Design review of a minibinder against a Planctomycetia glutaredoxin family protein

The site on this glutaredoxin family protein from a Planctomycetia bacterium poses a mixed chemical problem. Acidic side chains line a helix, loops of mostly small residues lie at either end of it, and a neighbouring strand offers a leucine. A binder has to make up for the water it displaces from charged groups and exposed backbone while fitting a surface with few large hydrophobic side chains.

Target sequence: MVSRLTLYTRAGCHLCEQIEDLVATHAASCRLVDVDADTATRENFGLRVPVLTCGEAVLLEGRIEERELLAVLKSLR

The starting design, a helical minibinder of 69 residues: SEELRRRYPAELRPAVERVIRILRVTGGEMTLELLLERAARRFARDHGVDEREAFYALVYAYFAYVAEQ

In silico complex, binder last:
Amino acid sequence: MVSRLTLYTRAGCHLCEQIEDLVATHAASCRLVDVDADTATRENFGLRVPVLTCGEAVLLEGRIEERELLAVLKSLR
Amino acid sequence: SEELRRRYPAELRPAVERVIRILRVTGGEMTLELLLERAARRFARDHGVDEREAFYALVYAYFAYVAEQ
């Protein structure tokens, strides 16, 4: 099994919504975590959203371009 | 929410389809209700409509879509 993809996101965030849409369309699986549901998560990722991780490794964050995301998703297949 | 469903059928369907795709790819902490709430907030912002009305329209559209399948 490949390591678990997680997208840290926030409601109402335009950048996050773009990445959520792409992940929903192109990823085989990806956990979505609302950073505002948990204090520790908000402290770690709240100013950085959207943040895409695989396990503990941050793959992409912030202003993520579509081609960057698609390349990363392709490399994990 | 009947008026929104009548006025925005072309926009509601993709919004519902996105919720379904997100449910499928995630095993995380988001429930259907939470995802519909987030979709409603986005829809309301994007179309300049009331968020509560958007939520009821999306709930209805979601279950109508599911019943179609």
């Amino acid at each position: 099994m490949v390591s678990r993809l997680t997208l840290y996101t926030r409601a109402g965030c335009h950048l996050c919504e773009q990445i959520e849409d792409l992940v929903a369309t192109h990823a085989a699986s990806c956990r979505l975590v609302d950073v505002d549901a948990d204090t520790a998560t908000r402290e770690n990722f709240g100013l950085r959203v959207p943040v895409l991780t695989c396990g503990e490794a941050v793959l992409l964050e912030g202003r993520i371009e579509e081609r960057e995301l698609l390349a990363v998703l392709k490399s994990l297949r | 929410s009947e008026e929104l469903r009548r006025r925005y059928p072309a926009e509601l369907r993709p919004a519902v389809e996105r919720v379904i795709r997100i449910l499928r790819v995630t095993g995380g902490e988001m429930t259907l209700e939470l995802l519909l709430e987030r979709a409603a907030r986005r829809f309301a912002r994007d179309h300049g409509v009331d968020e509560r009305e958007a939520f009821y329209a999306l709930v209805y559209a979601y279950f109508a879509y599911v019943a179609e399948q």

All structures and all effects on binding described here came from computation, with nothing measured experimentally.

In the starting model, the binder's second helix placed R21 against target A24 and V25 against target S29, with a hydrogen bond joining the backbones of V25 and target C30. Binder M30, in the following loop, lay on target L32 and D34. The third helix supplied salt bridges, from R38 to target E20 and D34, from R42 to target E17 and D21, and from R45 to target E17.

The first design, E29D/M30L, scored far below the start. In the binder's loop, E29 had grazed target L32, while M30 had covered target L32 and D34. The variant could not be placed reliably on the target, so its new contacts were unknown. Both changes preserved chemical character but shortened the side chain, which may have put the target strand out of reach.

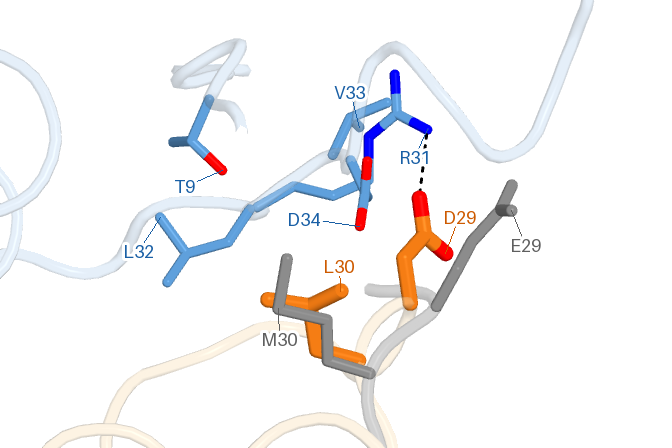
Binder changes E29D/M30L near target R31, L32 and D34, with old side chains in gray, new ones in orange and target residues in blue. Each close-up shows one of several predicted models, with close polar atoms joined by dashes; only those that persist from model to model count as bonds in the text.

R21M/R45Y was predicted to weaken binding greatly. Binder R21 had rested on target A24, and R45 had lain against target H14 while pairing with E17. Neither replacement carried a charge, and no dependable binding mode emerged. Losing positive charge opposite an acidic helix was a possible cause, as was a poor fit of the tyrosine ring.

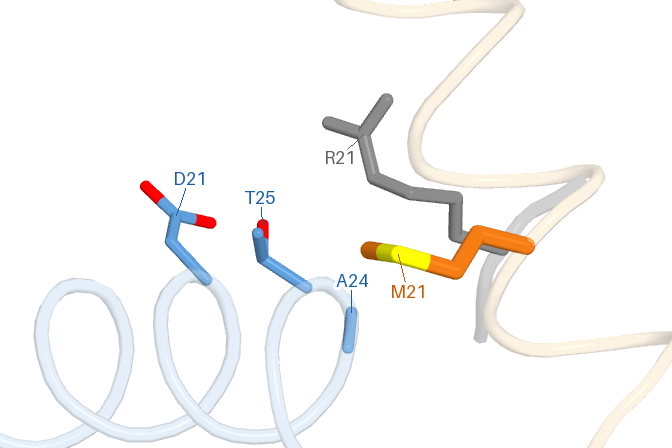
Binder change R21M, overlaid on the earlier design's pose, beside target D21, A24 and T25.

With T26A/R38N, predicted binding was much weaker than at the start, and the binder's position was uncertain. Binder T26 had only brushed target C30 and L32, whereas R38 had leaned on target A11 and bridged to E20 and D34. A short, neutral asparagine could not replace those salt bridges, making it the likelier culprit, although the two changes were not separated.

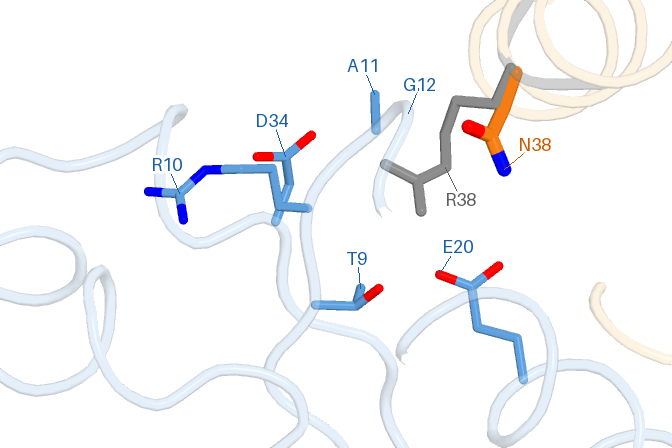
Binder change R38N, superimposed on the earlier pose, among target A11, E20 and D34.

The single change L34Q scored above the start and became the working design. Binder position 34, in the third helix, made no lasting contact with the target as either leucine or glutamine. The contacts therefore did not explain the gain, though an indirect effect on the binder's own structure was possible.

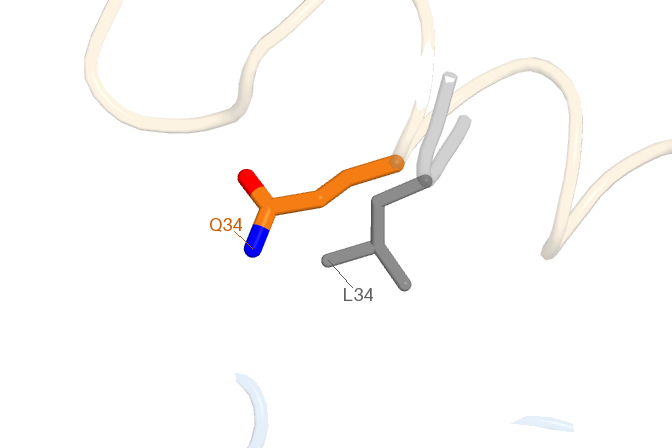
Binder change L34Q, with no target residue close enough to be drawn.

Adding V25A/E29R/M30I/Y62F was expected to hurt badly. In the working design, binder V25 had fitted against target A24, S29 and C30, E29 had formed a salt bridge with target R31, and M30 had touched target L32. Binder Y62, in the fourth helix, had no stable partner on the target. The variant gave no trustworthy complex. Plausibly, alanine gave up packing and arginine turned an attraction to target R31 into a repulsion.

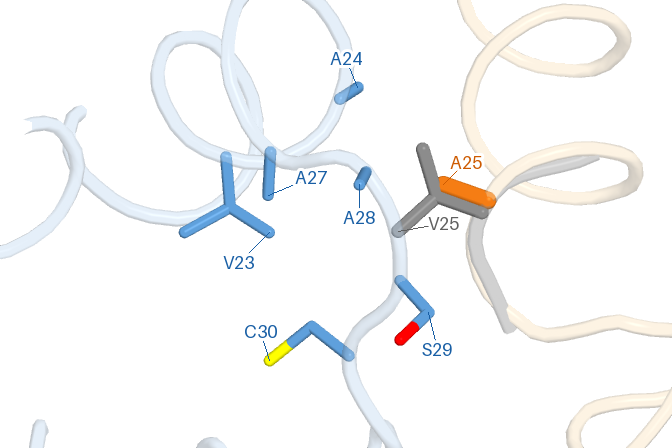
Binder change V25A, laid over the earlier pose, with target A24, S29 and C30 nearby.

I22L/T26S was predicted to strengthen binding, and both changes were carried forward. On the binder's second helix, I22 had made only glancing contact with target A24 and L32, but L22 settled against both and against E20. Binder S26 sat more closely on target L32 than threonine had. Elsewhere, binder R38 gained a hydrogen bond to target T9 and contact with A11, while V25 lost contact with target A24. Each change removed a branch next to the backbone, which generally suits a helix and may have let this one seat better.

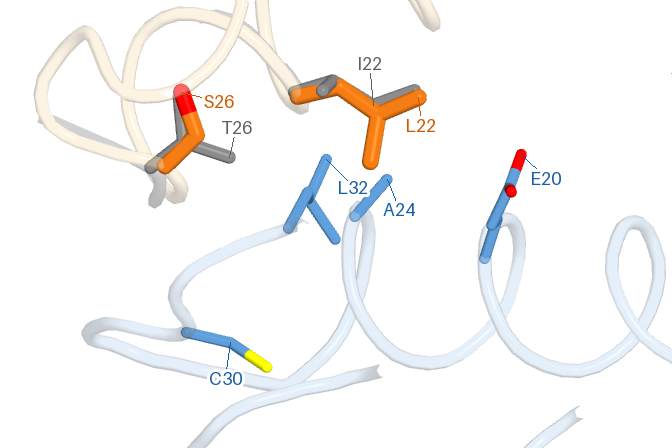
Binder changes I22L/T26S facing target E20, A24, C30 and L32.

R18L/R38F scored far below this new working design. Binder R18, on the second helix, had paired with target D21, and leucine merely skimmed target D21 and A24. Binder F38 lay against target T9, R10, A11 and D34, but gave up the arginine's hydrogen bond and its salt bridges to E20 and D34. Binder R41 gained contact with target G12, and R42 a salt bridge to target E20. These new contacts apparently could not repay the lost charge pairs.

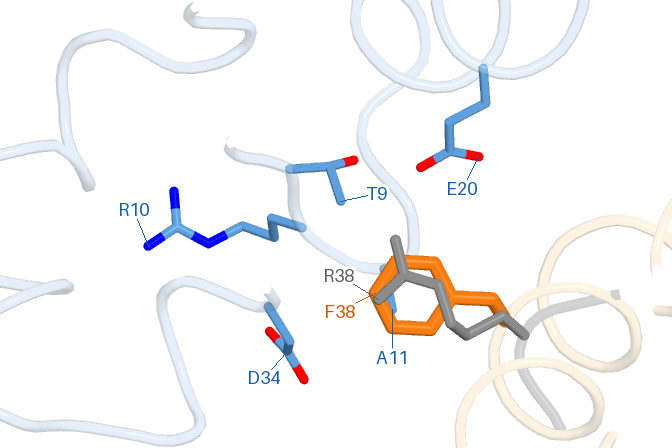
Binder change R38F beside target T9, R10, A11, E20 and D34.

Predicted binding was also much weaker with L22I/R38Y, for which no reliable placement was found. The first change undid the leucine that had fitted against target E20, A24 and L32. The second put a neutral ring where binder R38 had engaged target T9, E20 and D34. Tyrosine can donate a hydrogen bond, but it probably made a poor substitute for a flexible cation between carboxylates.

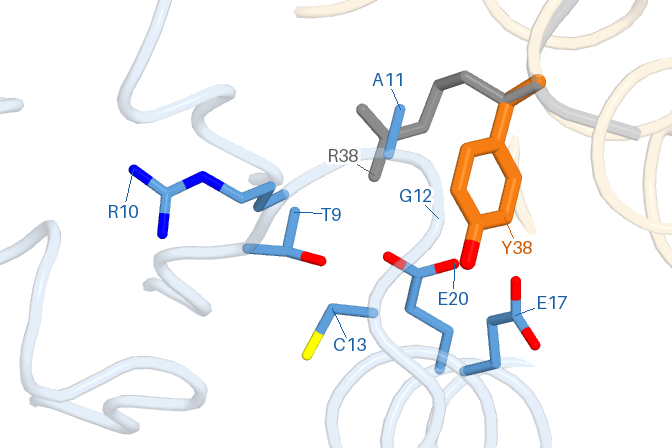
Binder change R38Y, overlaid on the earlier pose, near target T9, A11, E17 and E20.

The design R21A/L22I/E29R/Q34A was predicted to weaken binding sharply. It trimmed binder R21 where it had met target A24, reversed I22L, and replaced the glutamate paired with target R31 by a like charge. It also removed binder Q34, which had scored above leucine without any steady target contact. With the bound arrangement unresolved, any of these could have contributed.

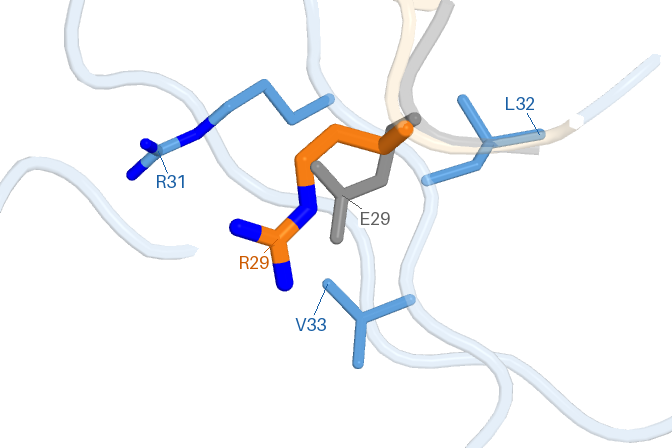
Binder change E29R next to target R31, L32 and V33.

V25A on its own scored below the working design. Binder V25 had nestled against target S29 and C30 and held the backbone hydrogen bond to C30. Alanine made only faint contact with target V23, A28, C30 and R31, and that bond disappeared. Binder R18 picked up interactions with target E17 and E20, evidently too little to compensate. Since alanine has the same backbone groups, the valine side chain probably helped hold the two backbones in register.

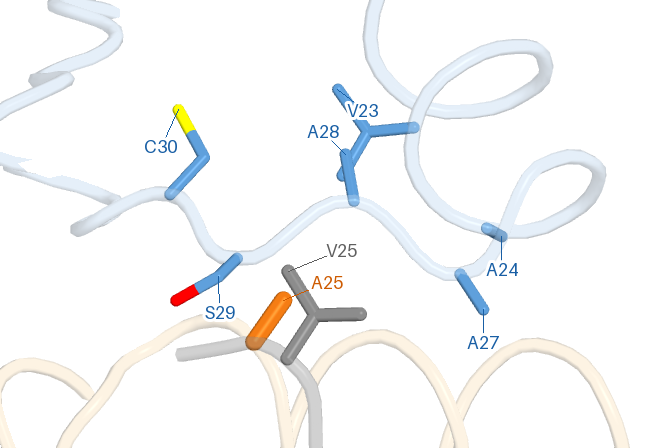
Binder change V25A alongside target V23, A28, S29 and C30.

R41V/R45I, in the binder's third helix, was expected to help and entered the working design. Binder R41 had hardly reached target A11 and G12, whereas valine sat directly on A11. Binder I45 gave up the arginine's contact with target H14 and salt bridge to E17, and just grazed G12. Meanwhile, binder R18 gained a salt bridge to target E20, and both packed against target E17 and hydrogen-bonded to its backbone. Binder R21 and L22 drew away from target A24, and R42 lost its packing on target E17. The salt bridge from position 45 was thus dispensable here, perhaps offset by the compact valine and the better engaged R18.

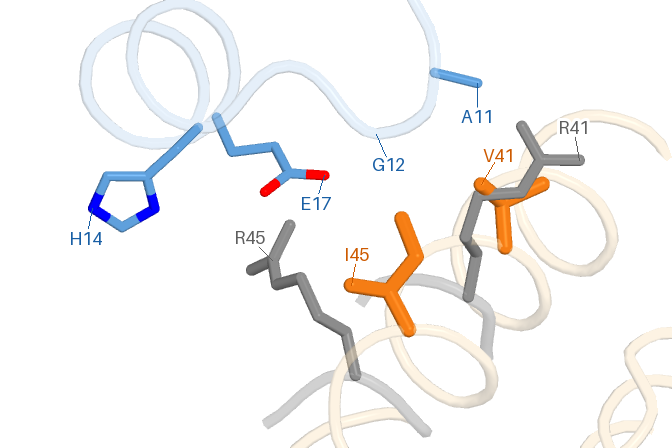
Binder changes R41V/R45I near target A11, G12, H14 and E17.

Predicted binding was stronger again with L23R/G27R/M30S/F63E, and the whole set was kept. In the binder's loop, G27 had made no lasting contact, but R27 lay along target S29 and hydrogen-bonded to the backbone of A28. Binder S30 retained only a light touch on target L32, where methionine had spanned L32, V33 and D34. Binder positions 23 and 63 had no steady target contact before or after. Binder V25 added contacts with target V23 and A27, and E29 paired with target R4, while R18 lost its packing on target E17. The reach of R27 offered the most direct explanation, but no design tested it alone.

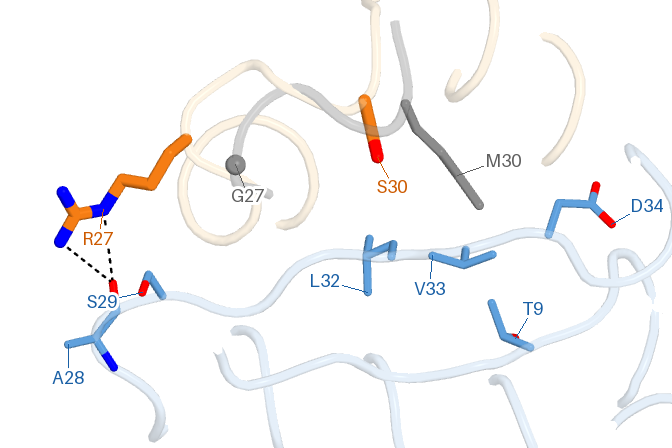
Binder changes G27R/M30S with target A28, S29, L32, V33 and D34.

L22F/R27W/V41L/R42K scored far below the updated working design and had no well-defined bound position. It enlarged binder L22, which had met target E20 and L32, and V41, which had met target A11, so crowding was possible. It also replaced the arginines that hydrogen-bonded to the target backbone at A28 and G12. Lysine kept the charge that binder R42 had offered target E17, but lacked arginine's broad array of hydrogen bond donors.

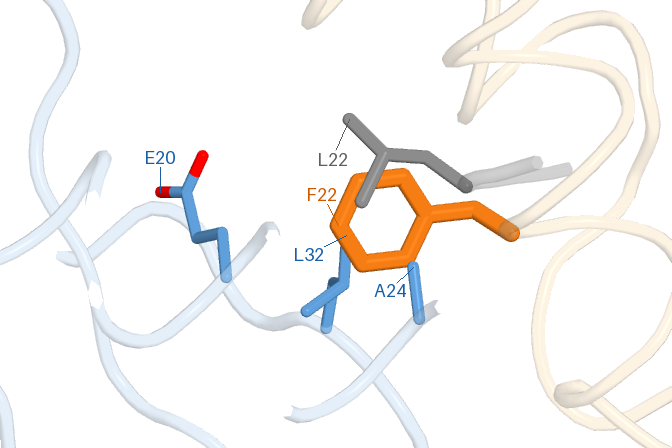
Binder change L22F opposite target E20, A24 and L32.

The lone change L35S was predicted to weaken binding severely. Binder L35, in the third helix, had only a marginal contact with target L32, and serine had none that persisted. Binder V25 lost target V23, E29 switched from target R4 to R31, and R18 regained packing on target E17. These shifts seemed small for so large an effect. The leucine may have supported the packing of the binder's own helices, a job for which a small polar residue is poorly suited.

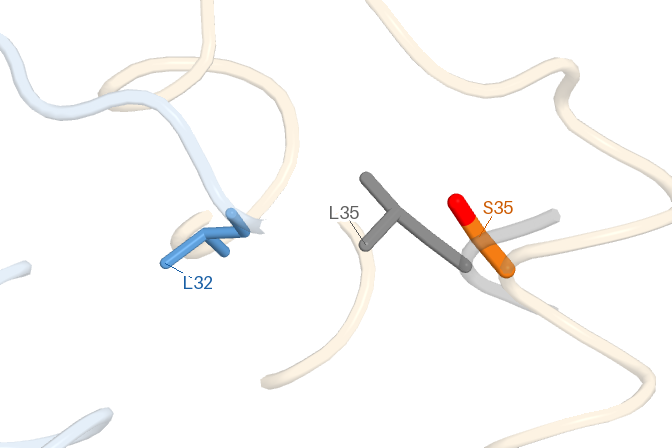
Binder change L35S near target L32.

L22D/V25L/S30K/R38Q was expected to hurt greatly. The binder was modelled in a different pose, with none of the changed residues in steady contact with the target. Gone were the packing of binder L22 on target E20 and L32, the fit of V25 with its backbone bond to target C30, and the salt bridge from R38 to target E20. Placing an aspartate near that glutamate while removing an arginine partner may have disfavored the original arrangement.

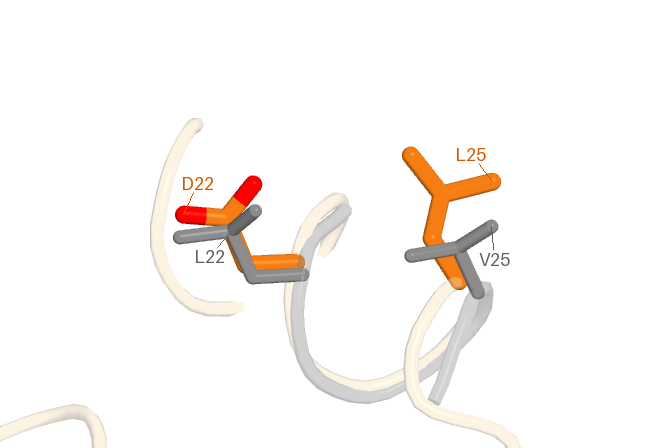
Binder changes L22D/V25L, with the old binder laid onto the new pose and no target residue close enough to be drawn.

For L22D/R38Y, predicted binding was far weaker, and no convincing complex was obtained. Binder V25 was left intact this time, but the leucine against target E20 and L32 again became an acid, and the arginine against target A11 and E20 again gave way to a neutral residue. The result fitted the same inference of excess negative charge around target E20, without showing which change mattered more.

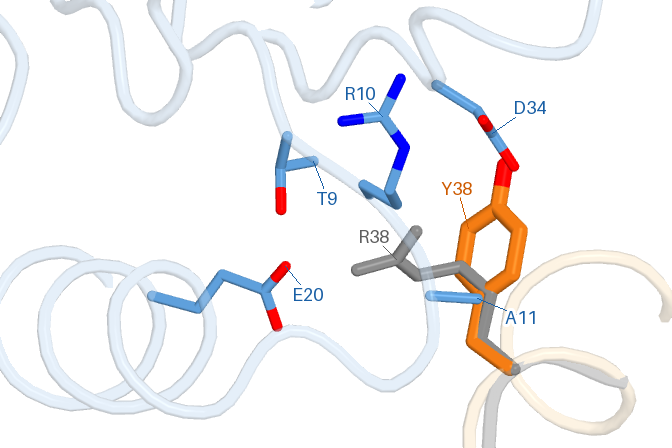
Binder change R38Y, superimposed on the earlier pose, beside target A11, E20 and D34.

V41M/I45W scored far below the working design. Binder M41 still rested on target A11, but W45 found no stable contact where isoleucine had brushed target G12. Binder R42 lost its hydrogen bond to the backbone of target G12, and E29 its salt bridge to target R4. The added bulk brought no new partners and may have nudged the binder out of alignment.

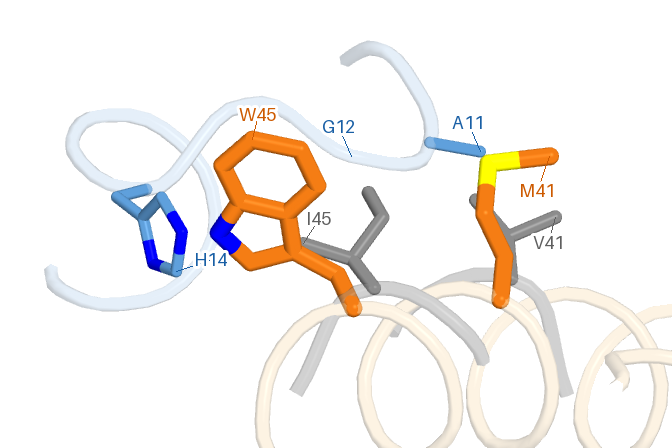
Binder changes V41M/I45W near target A11, G12 and H14.

The best design overall combined L34Q, I22L/T26S, R41V/R45I and L23R/G27R/M30S/F63E. It scored far above the start, and its interface was predicted with confidence.

Final sequence: SEELRRRYPAELRPAVERVIRLRRVSRGESTLEQLLERAAVRFAIDHGVDEREAFYALVYAYEAYVAEQ

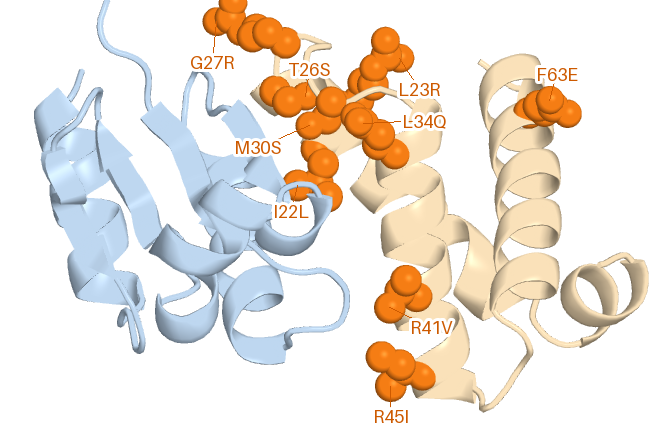
The whole final complex, with the target in pale blue, the binder in pale orange and the side chains that differ from the start as orange spheres.

Taken together, the predictions favored arginines facing the target's acidic helix. In the final model, binder R18 paired with target E20 and D21, R38 with target E20, and R42 with target E17, while R18 and R42 also bonded to the target backbone. Every design that replaced one of these scored far lower, although each carried other changes too. At the other end of the interface, binder R24 and R27 hydrogen-bonded to the backbone of target A24 and A28 respectively, and a glutamate at binder position 29 met target R4.

Among these polar contacts, the predictions favored modestly sized side chains. The binder had leucine at 22 and serine at 26 against target L32, valine at 41 against target A11, and valine at 25 supporting the backbone bond to target C30. Single changes gave the clearest evidence, favoring binder V25 over alanine, L35 over serine and Q34 over leucine, even though the last two positions had little or no target contact. Combined changes argued, less specifically, against an acid at binder position 22, a positive charge at 29, a neutral residue at 38, and bulky replacements for the valine and isoleucine at 41 and 45.